Side-chain replacements in a minibinder against very short patch repair endonuclease

A tryptophan on a short helix, flanked by other aromatic residues and by arginines and lysines, marks this site on the very short patch repair endonuclease of Enterobacterales. The binder was a 79-residue design with two helices. All structures were predicted, and every verdict on binding was computed from them rather than measured.

Target sequence: MADVHSSEIRSKNMRAIRTRDTAIETRLAELLTGLGLHYRVQDKALPGRPDFVLDEYHTIIFVHGCFWHKHHCHLFKVPATRTAFWLGKIDSNVARDKRYIAELSAAGWKVLLVWECALRGKTRLEEDAMTSRLEEWICAGKGNGEIDSQGIRQI

Starting binder: DIDDFEEEFEEFEEEFAIEILDYYKEFMDNFDDFLNEDDGQISREEFLLAFLEFLLFQLKDFYKFLKKKKKKKKKKKKK

Here is the predicted structure of the unmutated complex.
Amino acid sequence: MADVHSSEIRSKNMRAIRTRDTAIETRLAELLTGLGLHYRVQDKALPGRPDFVLDEYHTIIFVHGCFWHKHHCHLFKVPATRTAFWLGKIDSNVARDKRYIAELSAAGWKVLLVWECALRGKTRLEEDAMTSRLEEWICAGKGNGEIDSQGIRQI
Amino acid sequence: DIDDFEEEFEEFEEEFAIEILDYYKEFMDNFDDFLNEDDGQISREEFLLAFLEFLLFQLKDFYKFLKKKKKKKKKKKKK
């Protein structure tokens, strides 16, 4: 039998599930922390509510799910059912991503996209490869970049 | 072979479970976008259908991966 405290506990649990960091966000946080880098997370005051903000390097990192952000890799395929519904949502996300990157770049930030396929699953990069690329980009990179299962590149 | 399939599934079991939970959280976040759009275009039933479609799509890719890995093991044993 639930009482007032049990109802409050259920509400708290639902909020915890909704605010839970995903595995790919957690892995990137562990990599950054292991490198000794300082960051803040999920800044609501910046365009796109970036997953990580490294003020010392004027660097913003977005962790992108490959399906939701239409990454050209094995994790994105157009659903065969209700295709127009899905493409409408996904294309809207892509358009929004481009706008946020442009706004952040215009404000002086360098932006790094880290794709799900580099962080998780069969194609995830080894820790040494991942940390080496992150450190090099964050410390000395210029412009905007992305990391996926194929490596790092300018965008 | 069933034994080969079970062995390969166990190798990915933890990552698979984590992906399902993350997919749910990611979908819930995208559902908030749909609800916050003023025209209210998606019902809760349509949301659940879309979630099941998304999940089945992800599981279909996982199943194809397991099938491909099983075929490679068969070729190895034959030599």

Each step modified the working design, meaning the best so far, and was compared with it. Replacements always refer to the binder.

The first step combined N36D, A50T and F54Q. N36 had no stable contact, A50 lay against target F85 and W86, and F54 against target F67, W68 and W86. Predicted binding was essentially unchanged, so none was kept. In a shifted pose, T50 hydrogen-bonded to target W86 and Q54 to the target K77 backbone, perhaps offsetting lost aromatic packing.

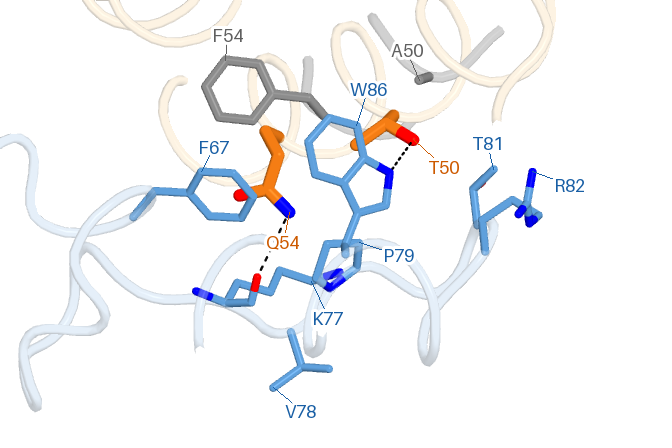
F54Q and A50T near target F67, K77 and W86, with old side chains gray, new ones orange and target residues blue. Here and below, any dashes link polar atoms that lie close in one sampled model; the description keeps to bonds found in a majority of the models.

Next came D22N, M28W and I42L. D22 formed salt bridges with target R20 and R120, M28 touched target R18, and I42 target F85. Predicted binding stayed about level, and the starting design remained. N22 hydrogen-bonded to target E116, W28 found no lasting partner, and L42 stayed on F85. The binder shifted and its E15 paired with R120, possibly compensating for the lost aspartate.

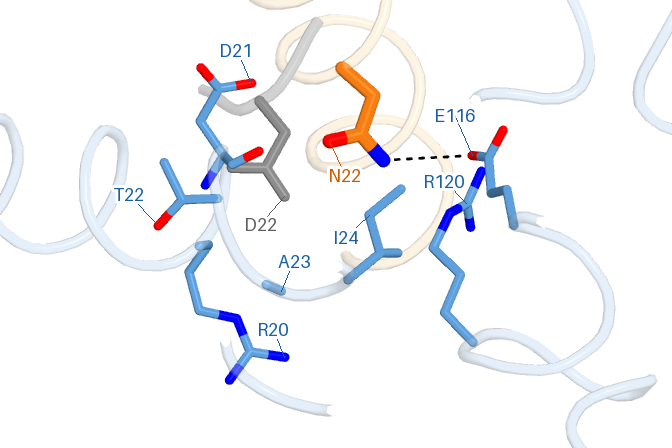
D22N beside target R20, E116 and R120.

Step three made D29F, D32E and Q41N. D29 grazed target R18, D32 paired with that arginine, and Q41 had no regular partner. Predicted binding was improved, and this became the working design. With the pose shifted, F29 rested on target I17, R18 and R20, E32 kept the salt bridge, and N41 made a backbone hydrogen bond with target R82. Added packing may have helped, but no single replacement could be credited.

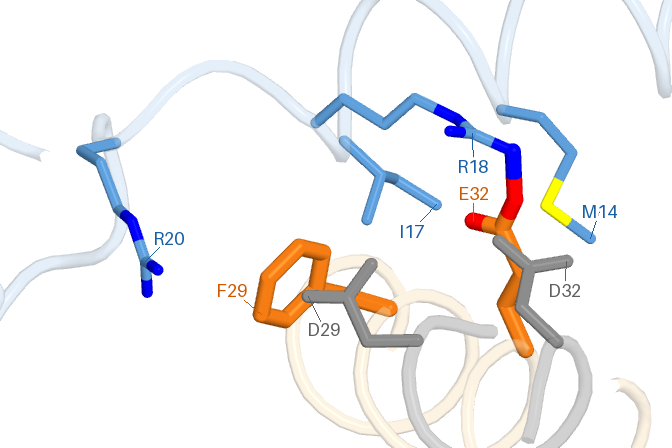
D29F and D32E near target I17, R18 and R20.

D22E then lengthened an aspartate that hydrogen-bonded to the target A23 backbone and paired with target R120. It was predicted to weaken binding greatly and was dropped. E22 touched target T22 and A23 but made neither polar interaction, suggesting that reach mattered as well as charge.

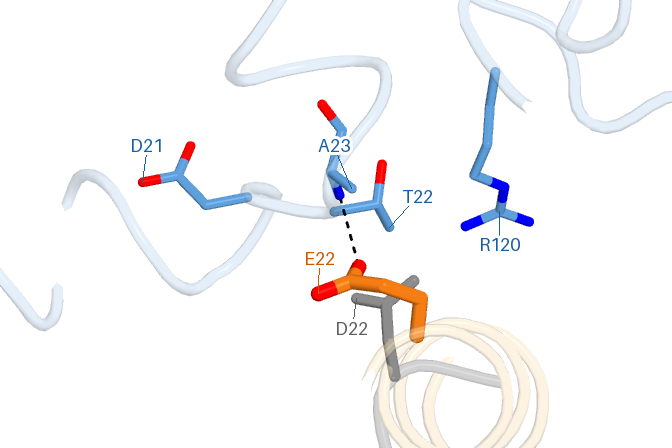
D22E beside target T22, A23 and R120.

E46L replaced a glutamate that lay against target T81 and R82 and formed a salt bridge with the latter. Predicted binding was sharply reduced. Leucine still touched R82 and reached target F85, but the pose moved and binder F27 and F31 left target W86. Nonpolar contact apparently could not substitute for the charge pair.

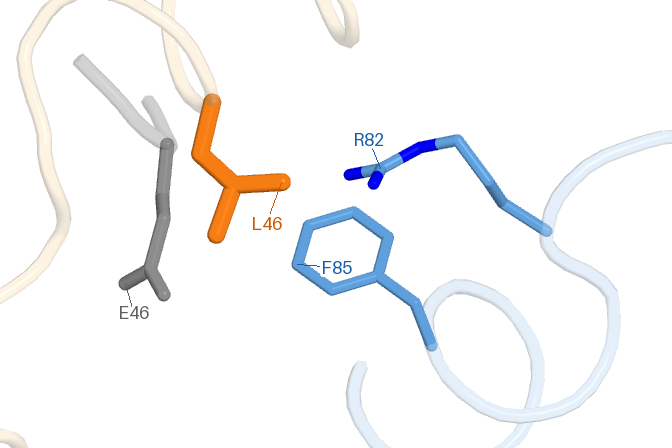
E46L near target R82 and F85, with the old binder laid onto the new pose.

F65Y added a hydroxyl to a ring resting on target G121, K122 and R124. This replacement was expected to enhance affinity and was carried forward. Tyrosine touched the same residues, so the contacts did not explain the gain, although a more polar ring may suit this charged loop.

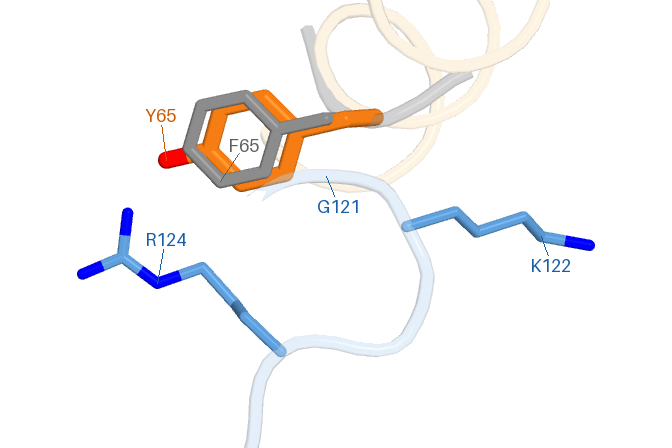
F65Y against target G121, K122 and R124.

Step seven tried F54Q alone, where the phenylalanine now touched only target F67. It was predicted to impair binding severely. Q54 kept that contact and hydrogen-bonded to the target K77 backbone, but binder E26 lost target W68 and R120. The ring may have supported this pose in a way that the altered interface of step one did not require.

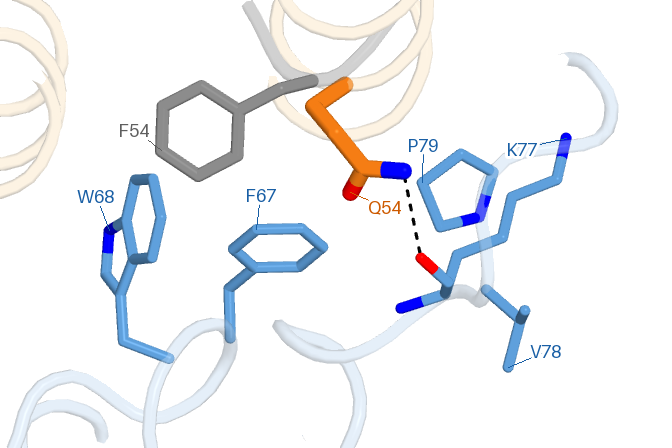
F54Q among target F67, W68 and K77.

F29N, A50Q and F57Y followed together. F29 by then only brushed target D21, A50 sat on target P79 and W86, and F57 on target H74, L75 and K77. Predicted binding was reduced, and the set was discarded. The binder docked differently, with Q50 on target R82 and F85 and Y57 on target A80 and T81. Glutamine may have crowded the alanine's spot, though its effect was not isolated.

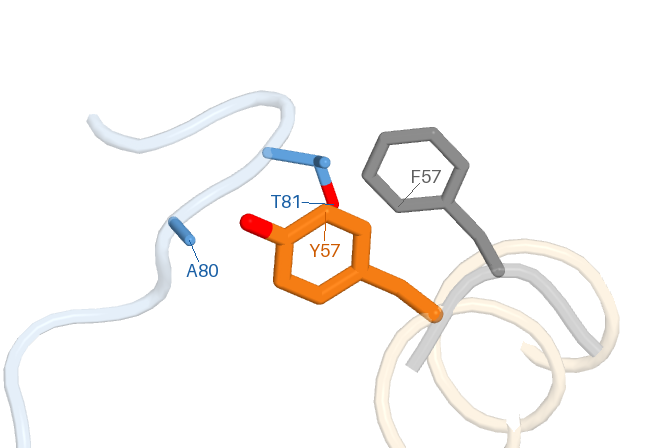
F57Y near target A80 and T81, with the old binder laid onto the new pose.

F31A removed a ring that leaned on target F85 and W86. The replacement was predicted to strengthen binding and joined the working design. A31 nestled against target W68 and W86, while binder F47 gained contact with W86. A methyl group probably fitted between the tryptophans more comfortably than another ring.

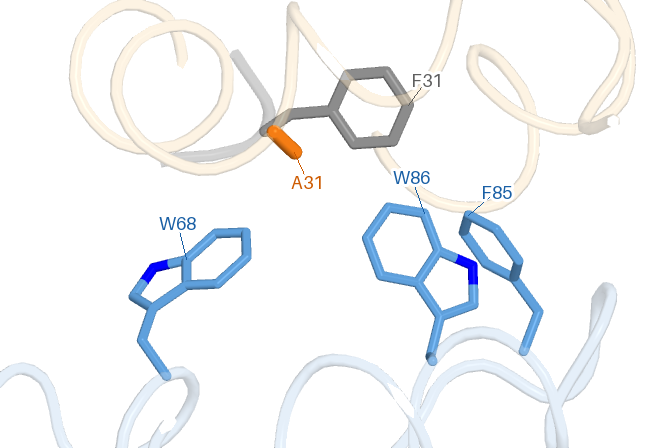
F31A among target W68, F85 and W86.

Step ten combined M28L, F47V and F54Q. M28 skimmed target M14, F47 touched target W86, and F54 target F67. The trio was predicted to diminish binding heavily. V47 stayed on W86 and Q54 again reached the target K77 backbone, but the pose shifted and binder D22 lost target A23's backbone and R120. Judging from step seven, F54Q could have been enough to cause the drop.

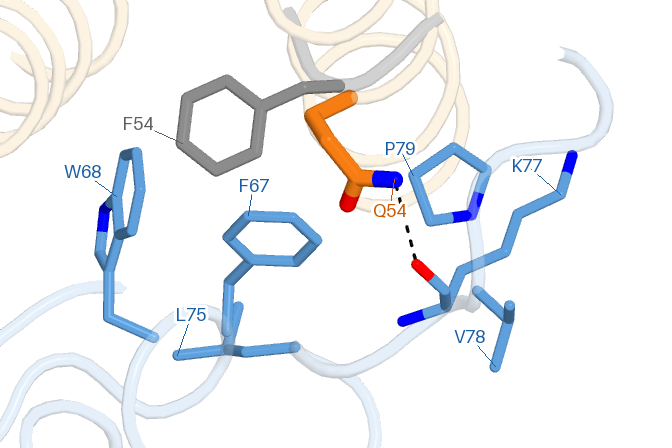
F54Q near target F67, L75 and K77.

Then came D22E, K25E and F57W. D22 held the target A23 backbone and R120, K25 barely reached target I17, and F57 covered target L75 and K77. Predicted binding fell steeply. E22 merely touched A23, W57 kept only K77, and binder E26 parted from target W68 and R120. D22E was a likely contributor, given its result alone.

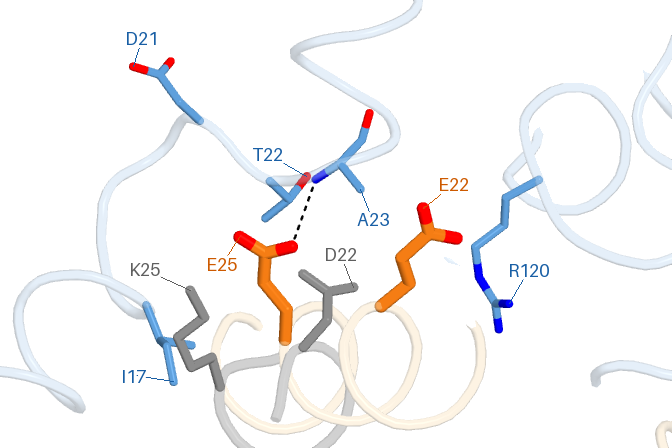
D22E and K25E near target T22, A23 and R120.

E19D shortened a glutamate paired with target R120. This was expected to reduce affinity substantially. D19 made no consistent contact, presumably because its carboxylate fell short of the arginine.

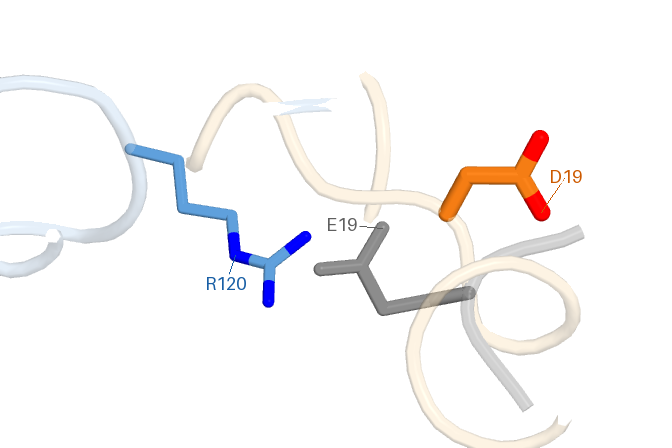
E19D beside target R120.

F54Q was tried alone again, now with A31 present and the ring still on target F67. Predicted binding was greatly reduced. The hydrogen bond to the target K77 backbone returned, but the binder shifted, D22 lost target R120 and E26 lost its hydrogen bond to target W68. Again the ring seemed to steady its neighbours at the interface.

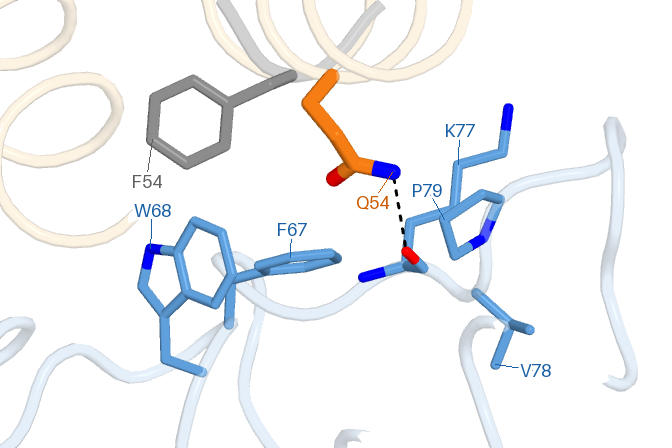
F54Q beside target F67, K77 and P79.

Step fourteen brought D22W, L49V and F54Y. D22 engaged the target A23 backbone and R120, L49 touched target T81, and F54 target F67. Together they were predicted to weaken binding drastically. V49 and Y54 kept their partners, while W22 spread over target T22, A23, I24 and R120. Losing the aspartate's polar interactions plausibly outweighed that packing, though the other replacements may have contributed.

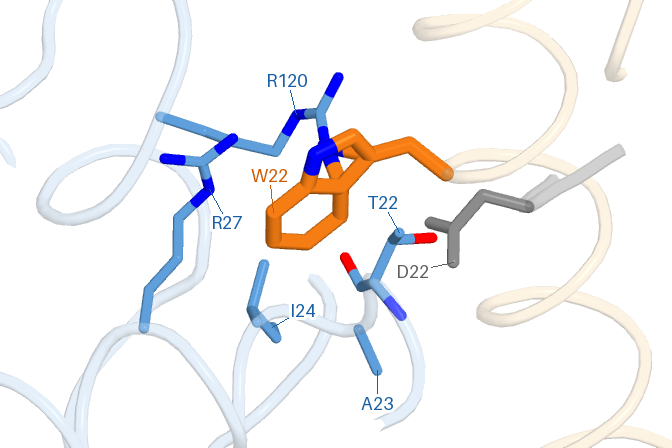
D22W against target T22, A23, I24 and R120.

N30A trimmed an asparagine lying against target W68. A large loss of affinity was predicted. Alanine still touched W68, but binder E26 and A31 no longer did, so asparagine may have helped seat the helix against the tryptophan.

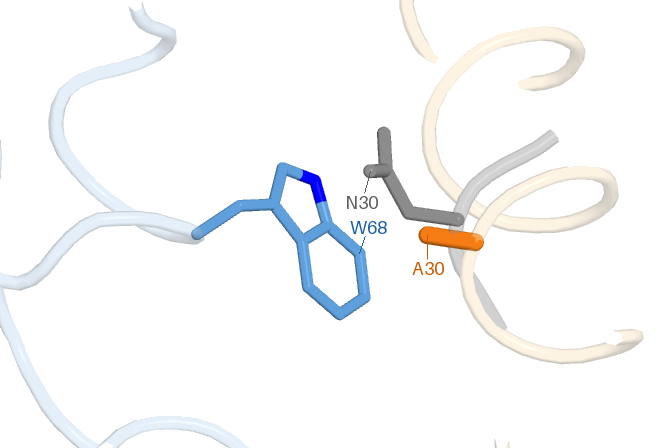
N30A beside target W68.

Y23H, F57Y and Y65F were then made together. Y23 lay on target R120, F57 on target L75 and K77, and Y65 on target G121 and R124. Predicted binding was reduced, so the working design stood. H23 hydrogen-bonded to R120, but binder E26 lost its salt bridge there; Y57 left L75, and F65 touched only target K122. Undoing F65Y probably accounted for part of the decline.

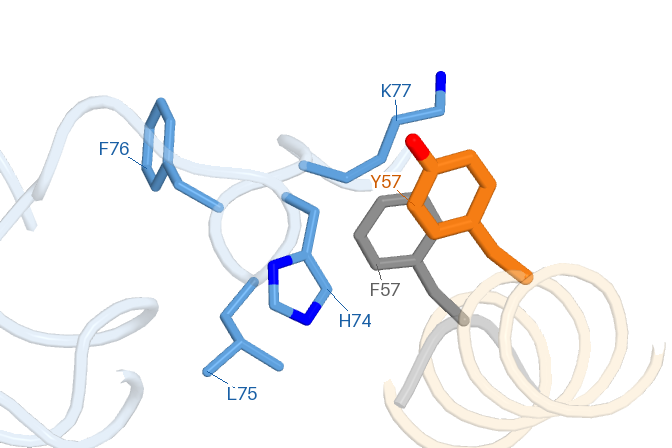
F57Y near target H74, L75 and K77.

The best design overall came from step nine and carried D29F, F31A, D32E, Q41N and F65Y. Its interface was confidently modelled, and its predicted binding was far better than that of the starting design.

Final binder: DIDDFEEEFEEFEEEFAIEILDYYKEFMFNAEDFLNEDDGNISREEFLLAFLEFLLFQLKDFYKYLKKKKKKKKKKKKK

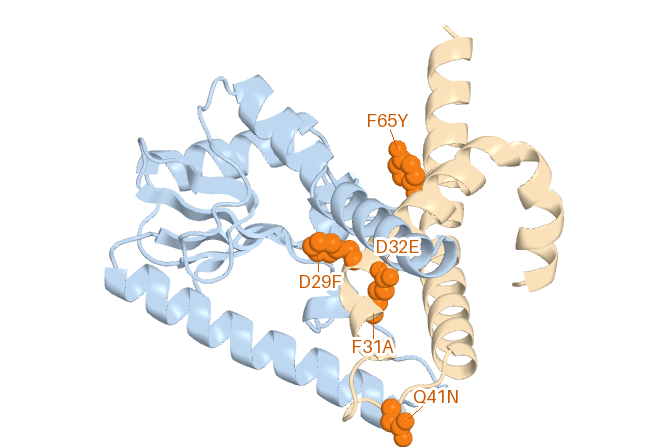
The final complex, with the target pale blue, the binder pale orange and side chains that differ from the start as orange spheres.

For this target, the predictions favored acids of the right length around its R120: glutamate at binder position 19 and aspartate at 22, alongside E26, which also hydrogen-bonded to target W68 but was never replaced. They likewise favored glutamate at 46 facing target R82.

At the target's aromatic patch of F67, W68, F85 and W86, they favored phenylalanine at 54, asparagine at 30 and a small alanine at 31, with binder F27, F34 and I42 supplying further packing. Tyrosine was preferred to phenylalanine at 65, against target G121 and R124. Support for F29, A50 and F57 was weaker, since they changed only in combinations.

The predictions argued against swapping aspartate and glutamate at 19 or 22, trading the charge at 46 for leucine, or giving up the ring at 54 for a hydrogen bond. Many replacements that were predicted to impair binding also separated binder E26 from target W68 or R120, making those contacts worth checking in any new model.